The target is a DUF1851 domain-containing protein from Actinomycetes, and the chain used here may be a single domain of it: MFSRLLGSFPRSDVPGPEDAGRPPSGVRAVVGELAGATLADGLYRFHTAASAARADAMVLEAFPGLAGRVACFGFDWLGHQLSLDPTRGADDDPEVLLLDVAFGEVLEVPVPFSRFHDEEAVDHADAALASDFYAEWRETTAQPLAFGECAGYTTPVFLGGEDDVENLEITDLEVYWSLTAQLRQGIS
The starting binder is a minibinder of 68 residues: MLKSARSLARAFYFKFLKLDRDELKEYLAELIEEYGVADEDAEAAIDNLEKDGEKAAKIAGRGVSKNQ

Structure prediction before any mutation:
């Protein structure tokens, strides 16, 4: 389920959270010992049981209409959350949501969870993980992302910031999500 | 609210994956009408739909971004 992904994006020496190796329950339990791992210095991170619970709450605060549709399993270097969507696909293999607080987007990824990591994220890494933009950003930023960090826009693009690497900074994931969600809600 | 060409391209890519060919052409036609996408960008996006959905989405995203 993860072997092609790990071949393309090797596991980094970035420390995981205290419950590393303890995945979320249910369908997400197949993540196994990869829970809390960082791939390619922060391109992608696997949630643990604890970090998924915090991400689920964070997402529902930013997108209240998603009640009952959120079960986060991973997140990318821009802080985008990847979640099961129990309302689509099979009960034991739901389809995926991609959740982007910076642009206020809830994207339905029409791929079952069992194929997301080794098929969609490998064969279409730029669409799934913004991998081309990550490669560009890494030319200017050598520091790996800590598990609780992402690259966030210094000036939100919806407020006139440029969508380029010069407008990105390493930031706390949860703070970034909260501030960006509040800014978007305040201008609606 | 401003969206970048990159953000639009990703949203379009996942939308394009959901739709069959006739639905895709109809959706692109709606985008052209709503945003005034230049004919050359619209034609290029359509030309790429069957062979390279990511490229089609990037072309559509740039076309929409120019005119928002």
């Amino acid at each position: 389920m993860f072997s092609r992904l790990l071949g393309s994006f090797p596991r980094s020496d970035v420390p995981g959270p205290e419950d590393a190796g303890r995945p979320p329950s249910g369908v997400r339990a197949v993540v196994g010992e990869l829970a809390g791992a960082t791939l390619a210095d922060g391109l992608y991170r696997f949630h643990t049981a604890a970090s998924a619970a915090r991400a689920d709450a964070m997402v529902l605060e930013a997108f209240p209409g998603l009640a009952g549709r959120v079960a986060c399993f991973g997140f990318d270097w821009l802080g985008h959350q990847l979640s099961l969507d129990p309302t689509r696909g099979a009960d034991d293999d739901p389809e995926v949501l991609l959740l982007d607080v910076a642009f206020g987007e809830v994207l339905e990824v029409p791929v079952p969870f069992s194929r997301f990591h080794d098929e969609e994220a490998v064969d279409h890494a730029d669409a799934a993980l913004a991998s081309d933009f990550y490669a560009e950003w890494r030319e200017t930023t050598a520091q790996p992302l800590a598990f609780g960090e992402c690259a966030g826009y210094t000036t939100p693009v919806f407020l006139g910031g440029e969508d380029d690497v010069e407008n990105l900074e390493i930031t706390d994931l949860e703070v970034y999500w909260s501030l960006t969600a509040q800014l978007r809600q305040g201008i609606s | 609210m401003l969206k970048s060409a990159r953000s639009l391209a990703r949203a379009f890519y996942f939308k394009f994956l959901k739709l069959d060919r006739d639905e895709l052409k109809e959706y692109l036609a709606e985008l052209i009408e709503e945003y005034g996408v230049a004919d050359e960008d619209a034609e290029a996006a359509i030309d790429n739909l069957e062979k390279d959905g990511e490229k089609a989405a990037k072309i559509a995203g740039r076309g929409v971004s120019k005119n928002q």
Every structure described here, and every verdict on whether a mutation strengthens, weakens or preserves binding, comes from computation and not from an experiment.

The first mutant carries three mutations near the start of the binder: L2I, R6K and S7T. In the template, Leu2 sits in the loop that leads into the first helix and makes only light contact with the target's Val157, Phe158 and Gly160. Arg6, at the beginning of that helix, lies against the target's Phe133, forms a salt bridge with Asp163 and hydrogen-bonds to the backbone of the same residue. Ser7, its neighbor, rests against the target's Phe103. The triple mutant is predicted to bind more weakly, so the template stays as it is. Yet the modelled contacts hardly change: Lys6 keeps the aromatic contact, the salt bridge and the hydrogen bond, Thr7 still meets Phe103, and only the faint touch of residue 2 disappears. These contacts do not explain the loss, and the three mutations cannot be separated here.

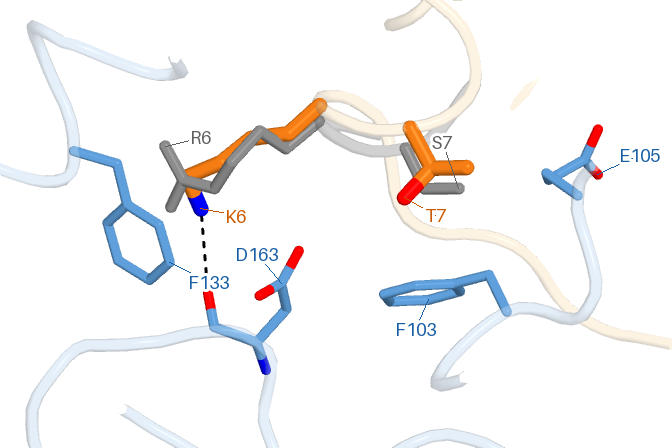
Close-up of R6K and S7T with the target's Phe103, Glu105, Phe133 and Asp163; the old side chains are gray, the new ones orange and the target's residues blue. These views use one predicted model apiece and draw its polar contacts as dashes; some don't hold up in repeat predictions, and the text doesn't count them.

The next mutant carries L2I alone, on the same template. Leu2 has the same light contacts as before, with the target's Val157, Phe158 and Gly160. The mutation is predicted to be neutral, and the template keeps its leucine. Ile2 grazes Phe103, Val157 and Phe158 instead. Both side chains are greasy and similar in size, and neither is held firmly by the target, which probably explains why the exchange matters so little.

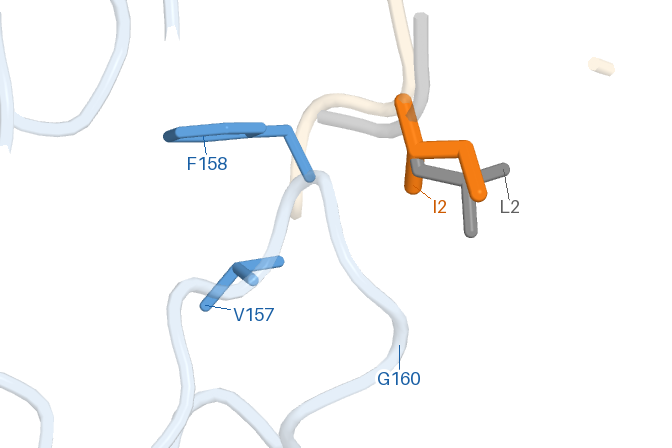
Close-up of L2I with the target's Val157, Phe158 and Gly160.

R10Q comes next, one turn further along the first helix. Arg10 hydrogen-bonds to the target's His80 and lies against Leu98 and Ala127. The modelled interaction gets stronger, and Gln10 becomes part of the template. The glutamine gives up His80 but now lies against both Leu98 and Leu107, and its side chain hydrogen-bonds to the backbone of Ala127. Neighbors adjust as well: Arg6 exchanges its hydrogen bond to the backbone of Asp163 for one to Tyr153, Glu54 in the fourth helix gains contact with Ala127, and Phe14 moves off Leu98 and Ala127. A likely reason is that an uncharged polar side chain sits more easily than a full positive charge beside two leucines, while still able to hydrogen-bond.

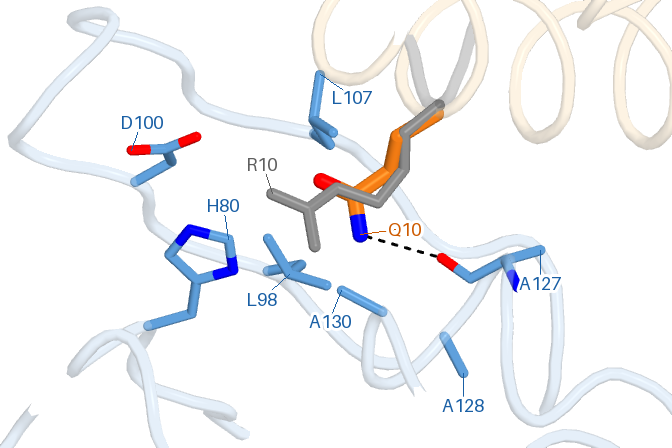
Close-up of R10Q with the target's His80, Leu98, Asp100, Leu107, Ala127, Ala128 and Ala130.

The mutant that follows combines L2I with two mutations in the third helix, L49F and E50D. Leu2 lightly touches the target's Phe103, Val157 and Phe158; Leu49 and Glu50 have no lasting contact with the target at all. Together the three are predicted to be beneficial, and all of them enter the template. Ile2 touches the same three residues as Leu2 did, and Phe49 and Asp50 still stand clear of the target. The gain therefore has no visible source at the interface. L2I was neutral by itself on the earlier template, which makes the helix 3 pair the likelier contributor, perhaps through the binder's own fold, but no mutant tests that pair alone.

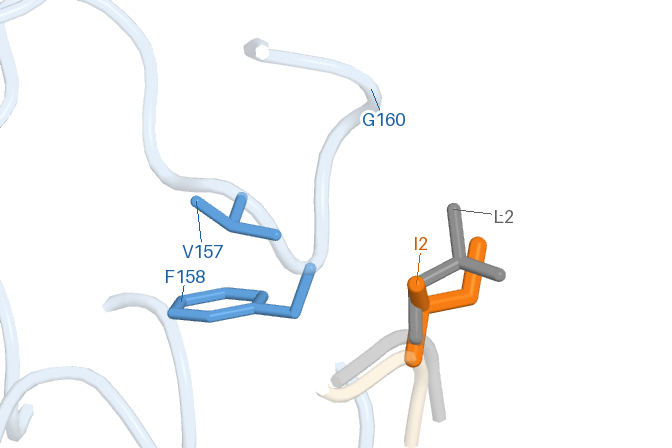
Close-up of L2I with the target's Val157, Phe158 and Gly160.

K18L changes a residue in the later part of the first helix. Lys18 forms a salt bridge with the target's Glu108, on a strand, and lies against Pro110 in the loop just beyond. The mutation is predicted to be neutral, so the lysine stays. Leu18 keeps the contact with Pro110 and loses the salt bridge. The likely reading is that this salt bridge adds little in the model, or that a greasier side chain beside the proline makes up for it.

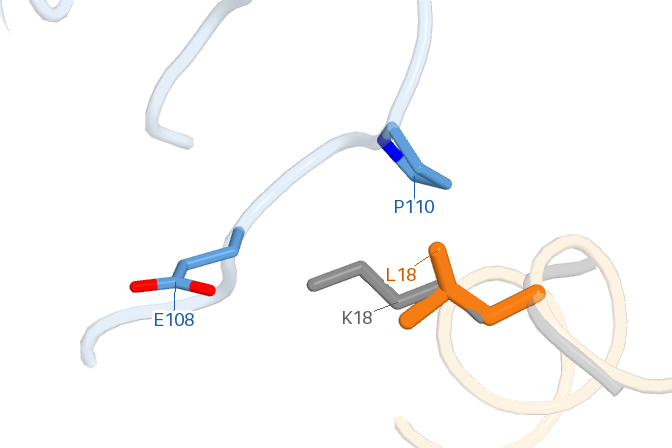
Close-up of K18L with the target's Glu108 and Pro110.

Next come A11G and Y13D, both in the middle of the first helix. Ala11 rests against the target's Leu107. Tyr13 hydrogen-bonds to Glu120 and lies against Glu120, His124 and Ala127, all on one target helix. This mutant is predicted to be strongly deleterious, and the template is unchanged. The model cannot place the altered binder reliably, so the new residues' contacts cannot be read. One plausible cause is that Asp13 would bring a negative charge towards the negative Glu120 in place of a large aromatic ring. How much of the loss belongs to Gly11 remains open.

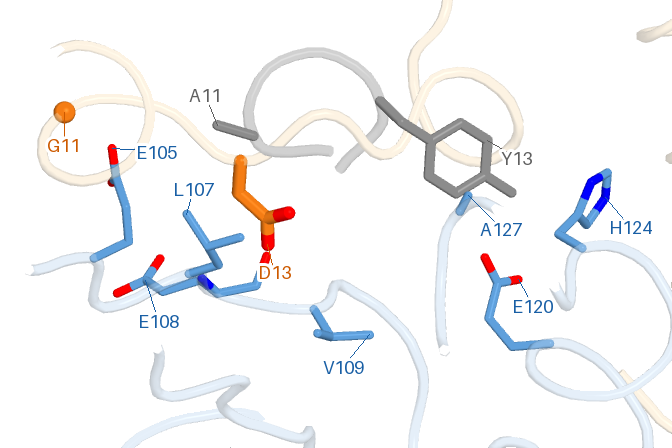
Close-up of Y13D and A11G, with the mutant laid onto the earlier design's pose, and the target's Glu105, Leu107, Glu108, Val109, Glu120, His124 and Ala127.

L17M is a single mutation further down the same helix. Leu17 touches only the target's Pro110. The mutation is expected to neither help nor hurt, and the leucine remains. Met17 keeps Pro110 and also reaches Glu120, while Phe14 loses its own contact with Glu120. One contact replaces another, and since methionine is as uncharged as leucine, it has no charge to offer the glutamate; that fits an even result.

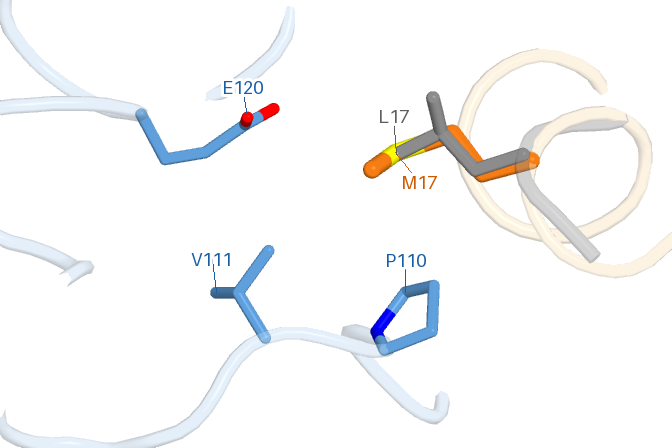
Close-up of L17M with the target's Pro110, Val111 and Glu120.

R6M returns to the start of the helix. In the current template Arg6 lies against the target's Phe133, hydrogen-bonds to Tyr153 and forms a salt bridge with Asp163. With methionine there, the modelled interaction gets much weaker, and the arginine stays. Met6 makes none of those contacts and rests against Leu78 instead. Lys3 drops its contact with Phe103, and Gln10 moves from Leu98 and Leu107 to Ala127. The likely reason is charge: methionine cannot answer the negative Asp163, which is left without its partner.

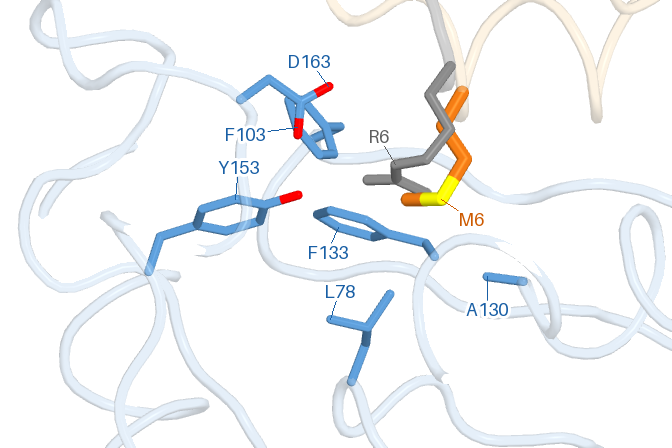
Close-up of R6M with the target's Leu78, Phe103, Ala130, Phe133, Tyr153 and Asp163.

The following mutant changes two neighboring aromatic residues, Y13H and F14V. Tyr13 hydrogen-bonds to the target's Glu120 and lies against Glu120, His124 and Ala127. Phe14 fills a greasy area formed by Val109, Pro110 and Ala128, and also touches Glu120. The pair is predicted to be strongly deleterious, and neither mutation is kept. His13 retains the hydrogen bond and the contacts with His124 and Ala127. Val14 reaches only Leu107 and Val109, and nearby Ala11 loses Leu107 while Lys18 loses its salt bridge with Glu108. Valine is much smaller than phenylalanine and probably leaves part of the greasy area uncovered, though the share due to His13 is not known.

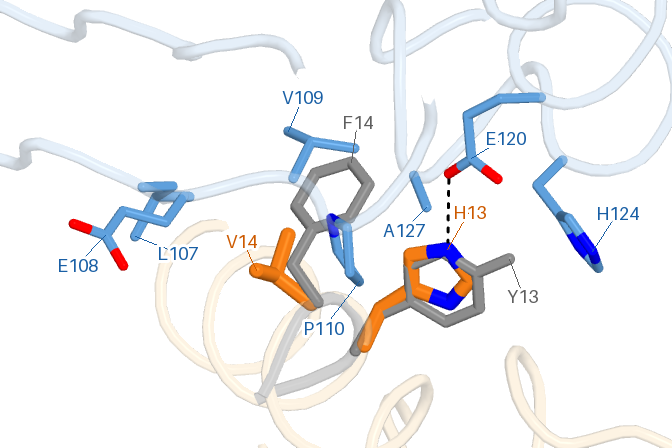
Close-up of F14V and Y13H with the target's Leu107, Glu108, Val109, Pro110, Glu120, His124 and Ala127.

Y13W and E54W place two tryptophans against the same target helix. Tyr13 has the contacts just described. Glu54, in the binder's fourth helix, hydrogen-bonds to His124 and to the backbone of Ala127 and lies against both residues, but its negative charge sits close to that of Asp126. The double mutant is predicted to be neutral, and the template is kept. Trp13 preserves the hydrogen bond to Glu120 and the contacts with His124 and Ala127. Trp54 hydrogen-bonds to Asp126 and lies against Asp126 and Ala127, while Lys58 loses its salt bridge with Asp126. Removing a like-charge clash while losing a salt bridge may roughly cancel out.

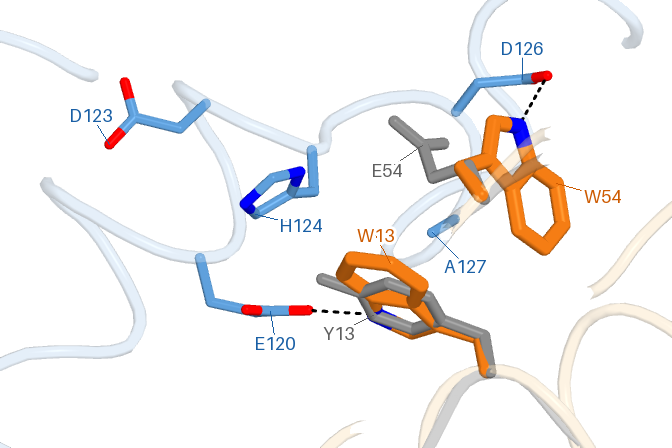
Close-up of E54W and Y13W with the target's Glu120, Asp123, His124, Asp126 and Ala127.

L17K is paired with A45V. Leu17 touches the target's Pro110, and Ala45, in the third helix, has no lasting contact with the target. The pair is expected to help, and both mutations join the template. Lys17 keeps Pro110 and adds a salt bridge with Glu120, at the cost of Phe14's contact with that glutamate. Val45 still makes no lasting target contact. The new pairing of opposite charges is the likely reason, and it agrees with the neutral result for uncharged methionine at position 17, but a contribution from Val45 cannot be ruled out.

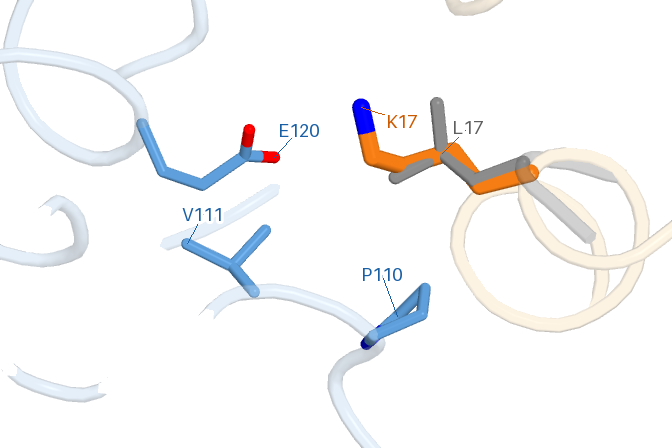
Close-up of L17K with the target's Pro110, Val111 and Glu120.

The next mutant combines F14N and K18R. Phe14 now lies against the target's Leu107, Val109, Pro110 and Ala128; Lys18 has its salt bridge with Glu108 and its contact with Pro110. The modelled interaction gets far weaker, and the template is unchanged. Neither Asn14 nor Arg18 finds a lasting contact, and Glu54 loses its hydrogen bond to the backbone of Ala127. A small polar asparagine is a poor replacement for a large greasy ring on this surface, which is the likely main cause. Arg18 keeps the positive charge, so its lost contacts may follow from a wider shift of the binder, but its own effect is not isolated.

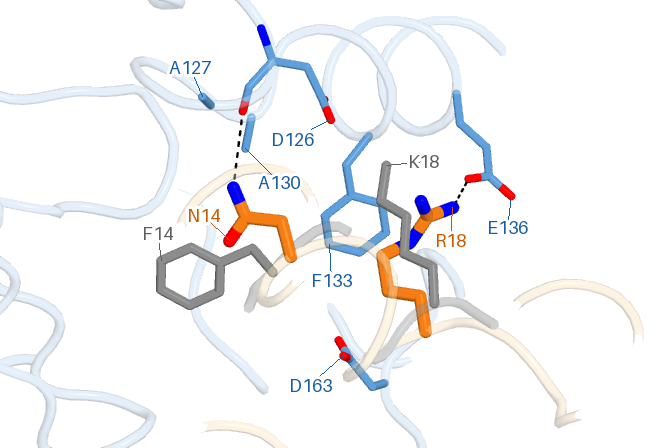
Close-up of F14N and K18R, with the old binder laid onto the new pose, and the target's Asp126, Ala127, Ala130, Phe133, Glu136 and Asp163.

M1F and S4K alter the loop ahead of the first helix. Met1 lies against the target's Phe103, Phe158 and Arg184. Ser4 sits against Phe103 and Asp163 and hydrogen-bonds to Asp163. Together the mutations are predicted to hurt badly, and both are discarded. Phe1 has no lasting contact, Lys4 only grazes Phe103, and Lys3 also lets go of Phe103. A positive charge near Asp163 might have been expected to help, but Lys4 does not engage it; the longer side chain probably fits poorly where the small serine sat. Which mutation does more harm is unclear.

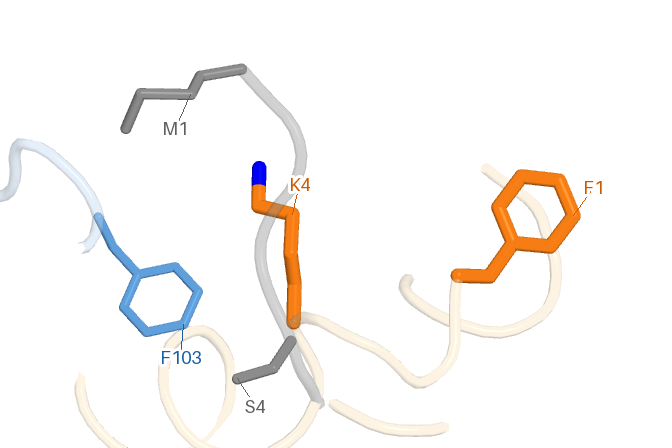
Close-up of M1F and S4K, with the old binder laid onto the new pose, and the target's Phe103.

Another triple mutant carries I2M, K3Y and Q10R. Ile2 lightly touches the target's Phe103, Val157 and Phe158. Lys3 lies against Phe103 and forms a salt bridge with Glu105. Gln10 contacts Leu98 and Leu107 and hydrogen-bonds to the backbone of Ala127. The mutant is predicted to bind more weakly, and the template holds. Met2 settles more firmly against Val157 and Phe158, and Tyr3 touches Phe103 and Glu105 without a salt bridge. Arg10 gains a salt bridge with Asp76 and hydrogen bonds to His80 and the backbone of Ala127 and Ala128, but loses Leu107. More contacts do not bring a better prediction here. The return of arginine probably contributes, since the opposite exchange helped by itself, but the three effects are not separated.

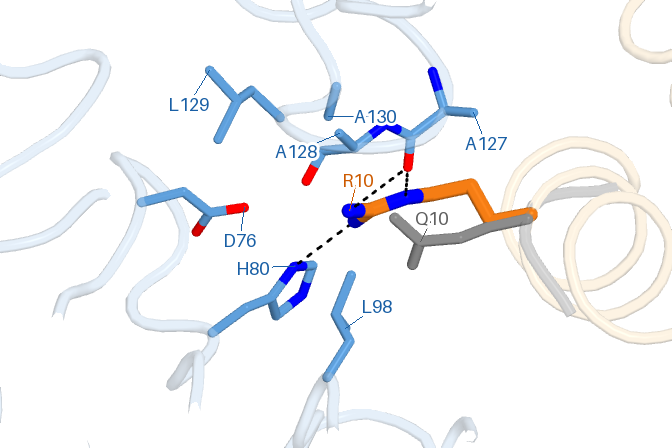
Close-up of Q10R with the target's Asp76, His80, Leu98, Ala127, Ala128, Leu129 and Ala130.

F14L tests position 14 alone. Phe14 lies against the target's Leu107, Val109, Pro110 and Ala128. The mutation is predicted to be deleterious, and the phenylalanine stays. Leu14 keeps Leu107 and Val109 but no longer reaches Pro110 or Ala128. Leucine is just as greasy, so the likely shortfall is the size of the aromatic ring.

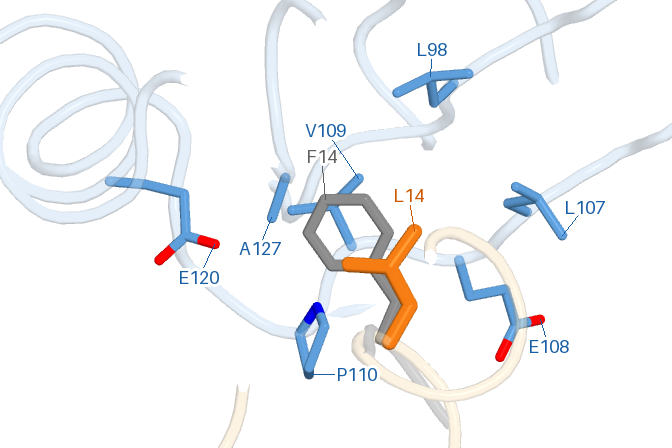
Close-up of F14L with the target's Leu98, Leu107, Glu108, Val109, Pro110, Glu120 and Ala127.

The best design is therefore the template that already carries L2I, R10Q, L17K, A45V, L49F and E50D, and it is predicted to bind far more tightly than the starting binder: MIKSARSLAQAFYFKFKKLDRDELKEYLAELIEEYGVADEDAEAVIDNFDKDGEKAAKIAGRGVSKNQ

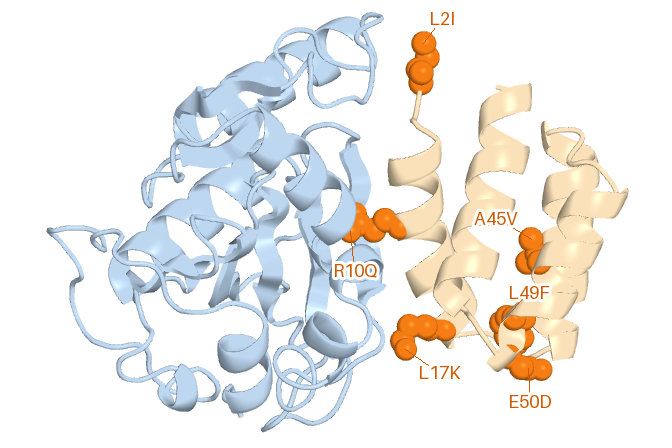
The whole final complex, with the target pale blue, the binder pale orange and the side chains that differ from the start shown as orange spheres.

What the predictions favor for this target is a first helix that joins a greasy center to well-placed charges. Position 14 is the clearest case: it needs a large aromatic side chain against Leu107, Val109, Pro110 and Ala128. Leucine alone is worse there, and valine and asparagine appear only in mutants that lose heavily. Position 13 favors a large aromatic residue that can hydrogen-bond to Glu120; tryptophan is tolerated alongside a change at 54, while histidine and aspartate occur only in failing pairs, so their own effects are less certain.

Position 6 needs a positive charge for Asp163. Arginine is the safest choice; methionine is strongly unfavorable, and lysine keeps the contacts but appears in a weaker triple mutant. Position 10 suits an uncharged polar side chain, with glutamine preferred over arginine. Position 17 seems to reward a lysine facing Glu120, with some doubt because A45V came along, while leucine and methionine are interchangeable. At position 18, lysine and leucine serve equally well.

In the leading loop, Met1 and the small Ser4 are best left alone, since changing both together costs a great deal. Lys3, which pairs with Glu105, is also worth keeping, though its replacement was never tested by itself. Position 2 matters little between leucine and isoleucine. The third helix does not touch the target, yet changes there accompany two of the gains, so residues away from the interface deserve attention too. Above all, the predictions warn against shrinking the aromatic center, removing the positive charge that faces Asp163, and judging a mutation by its number of contacts alone.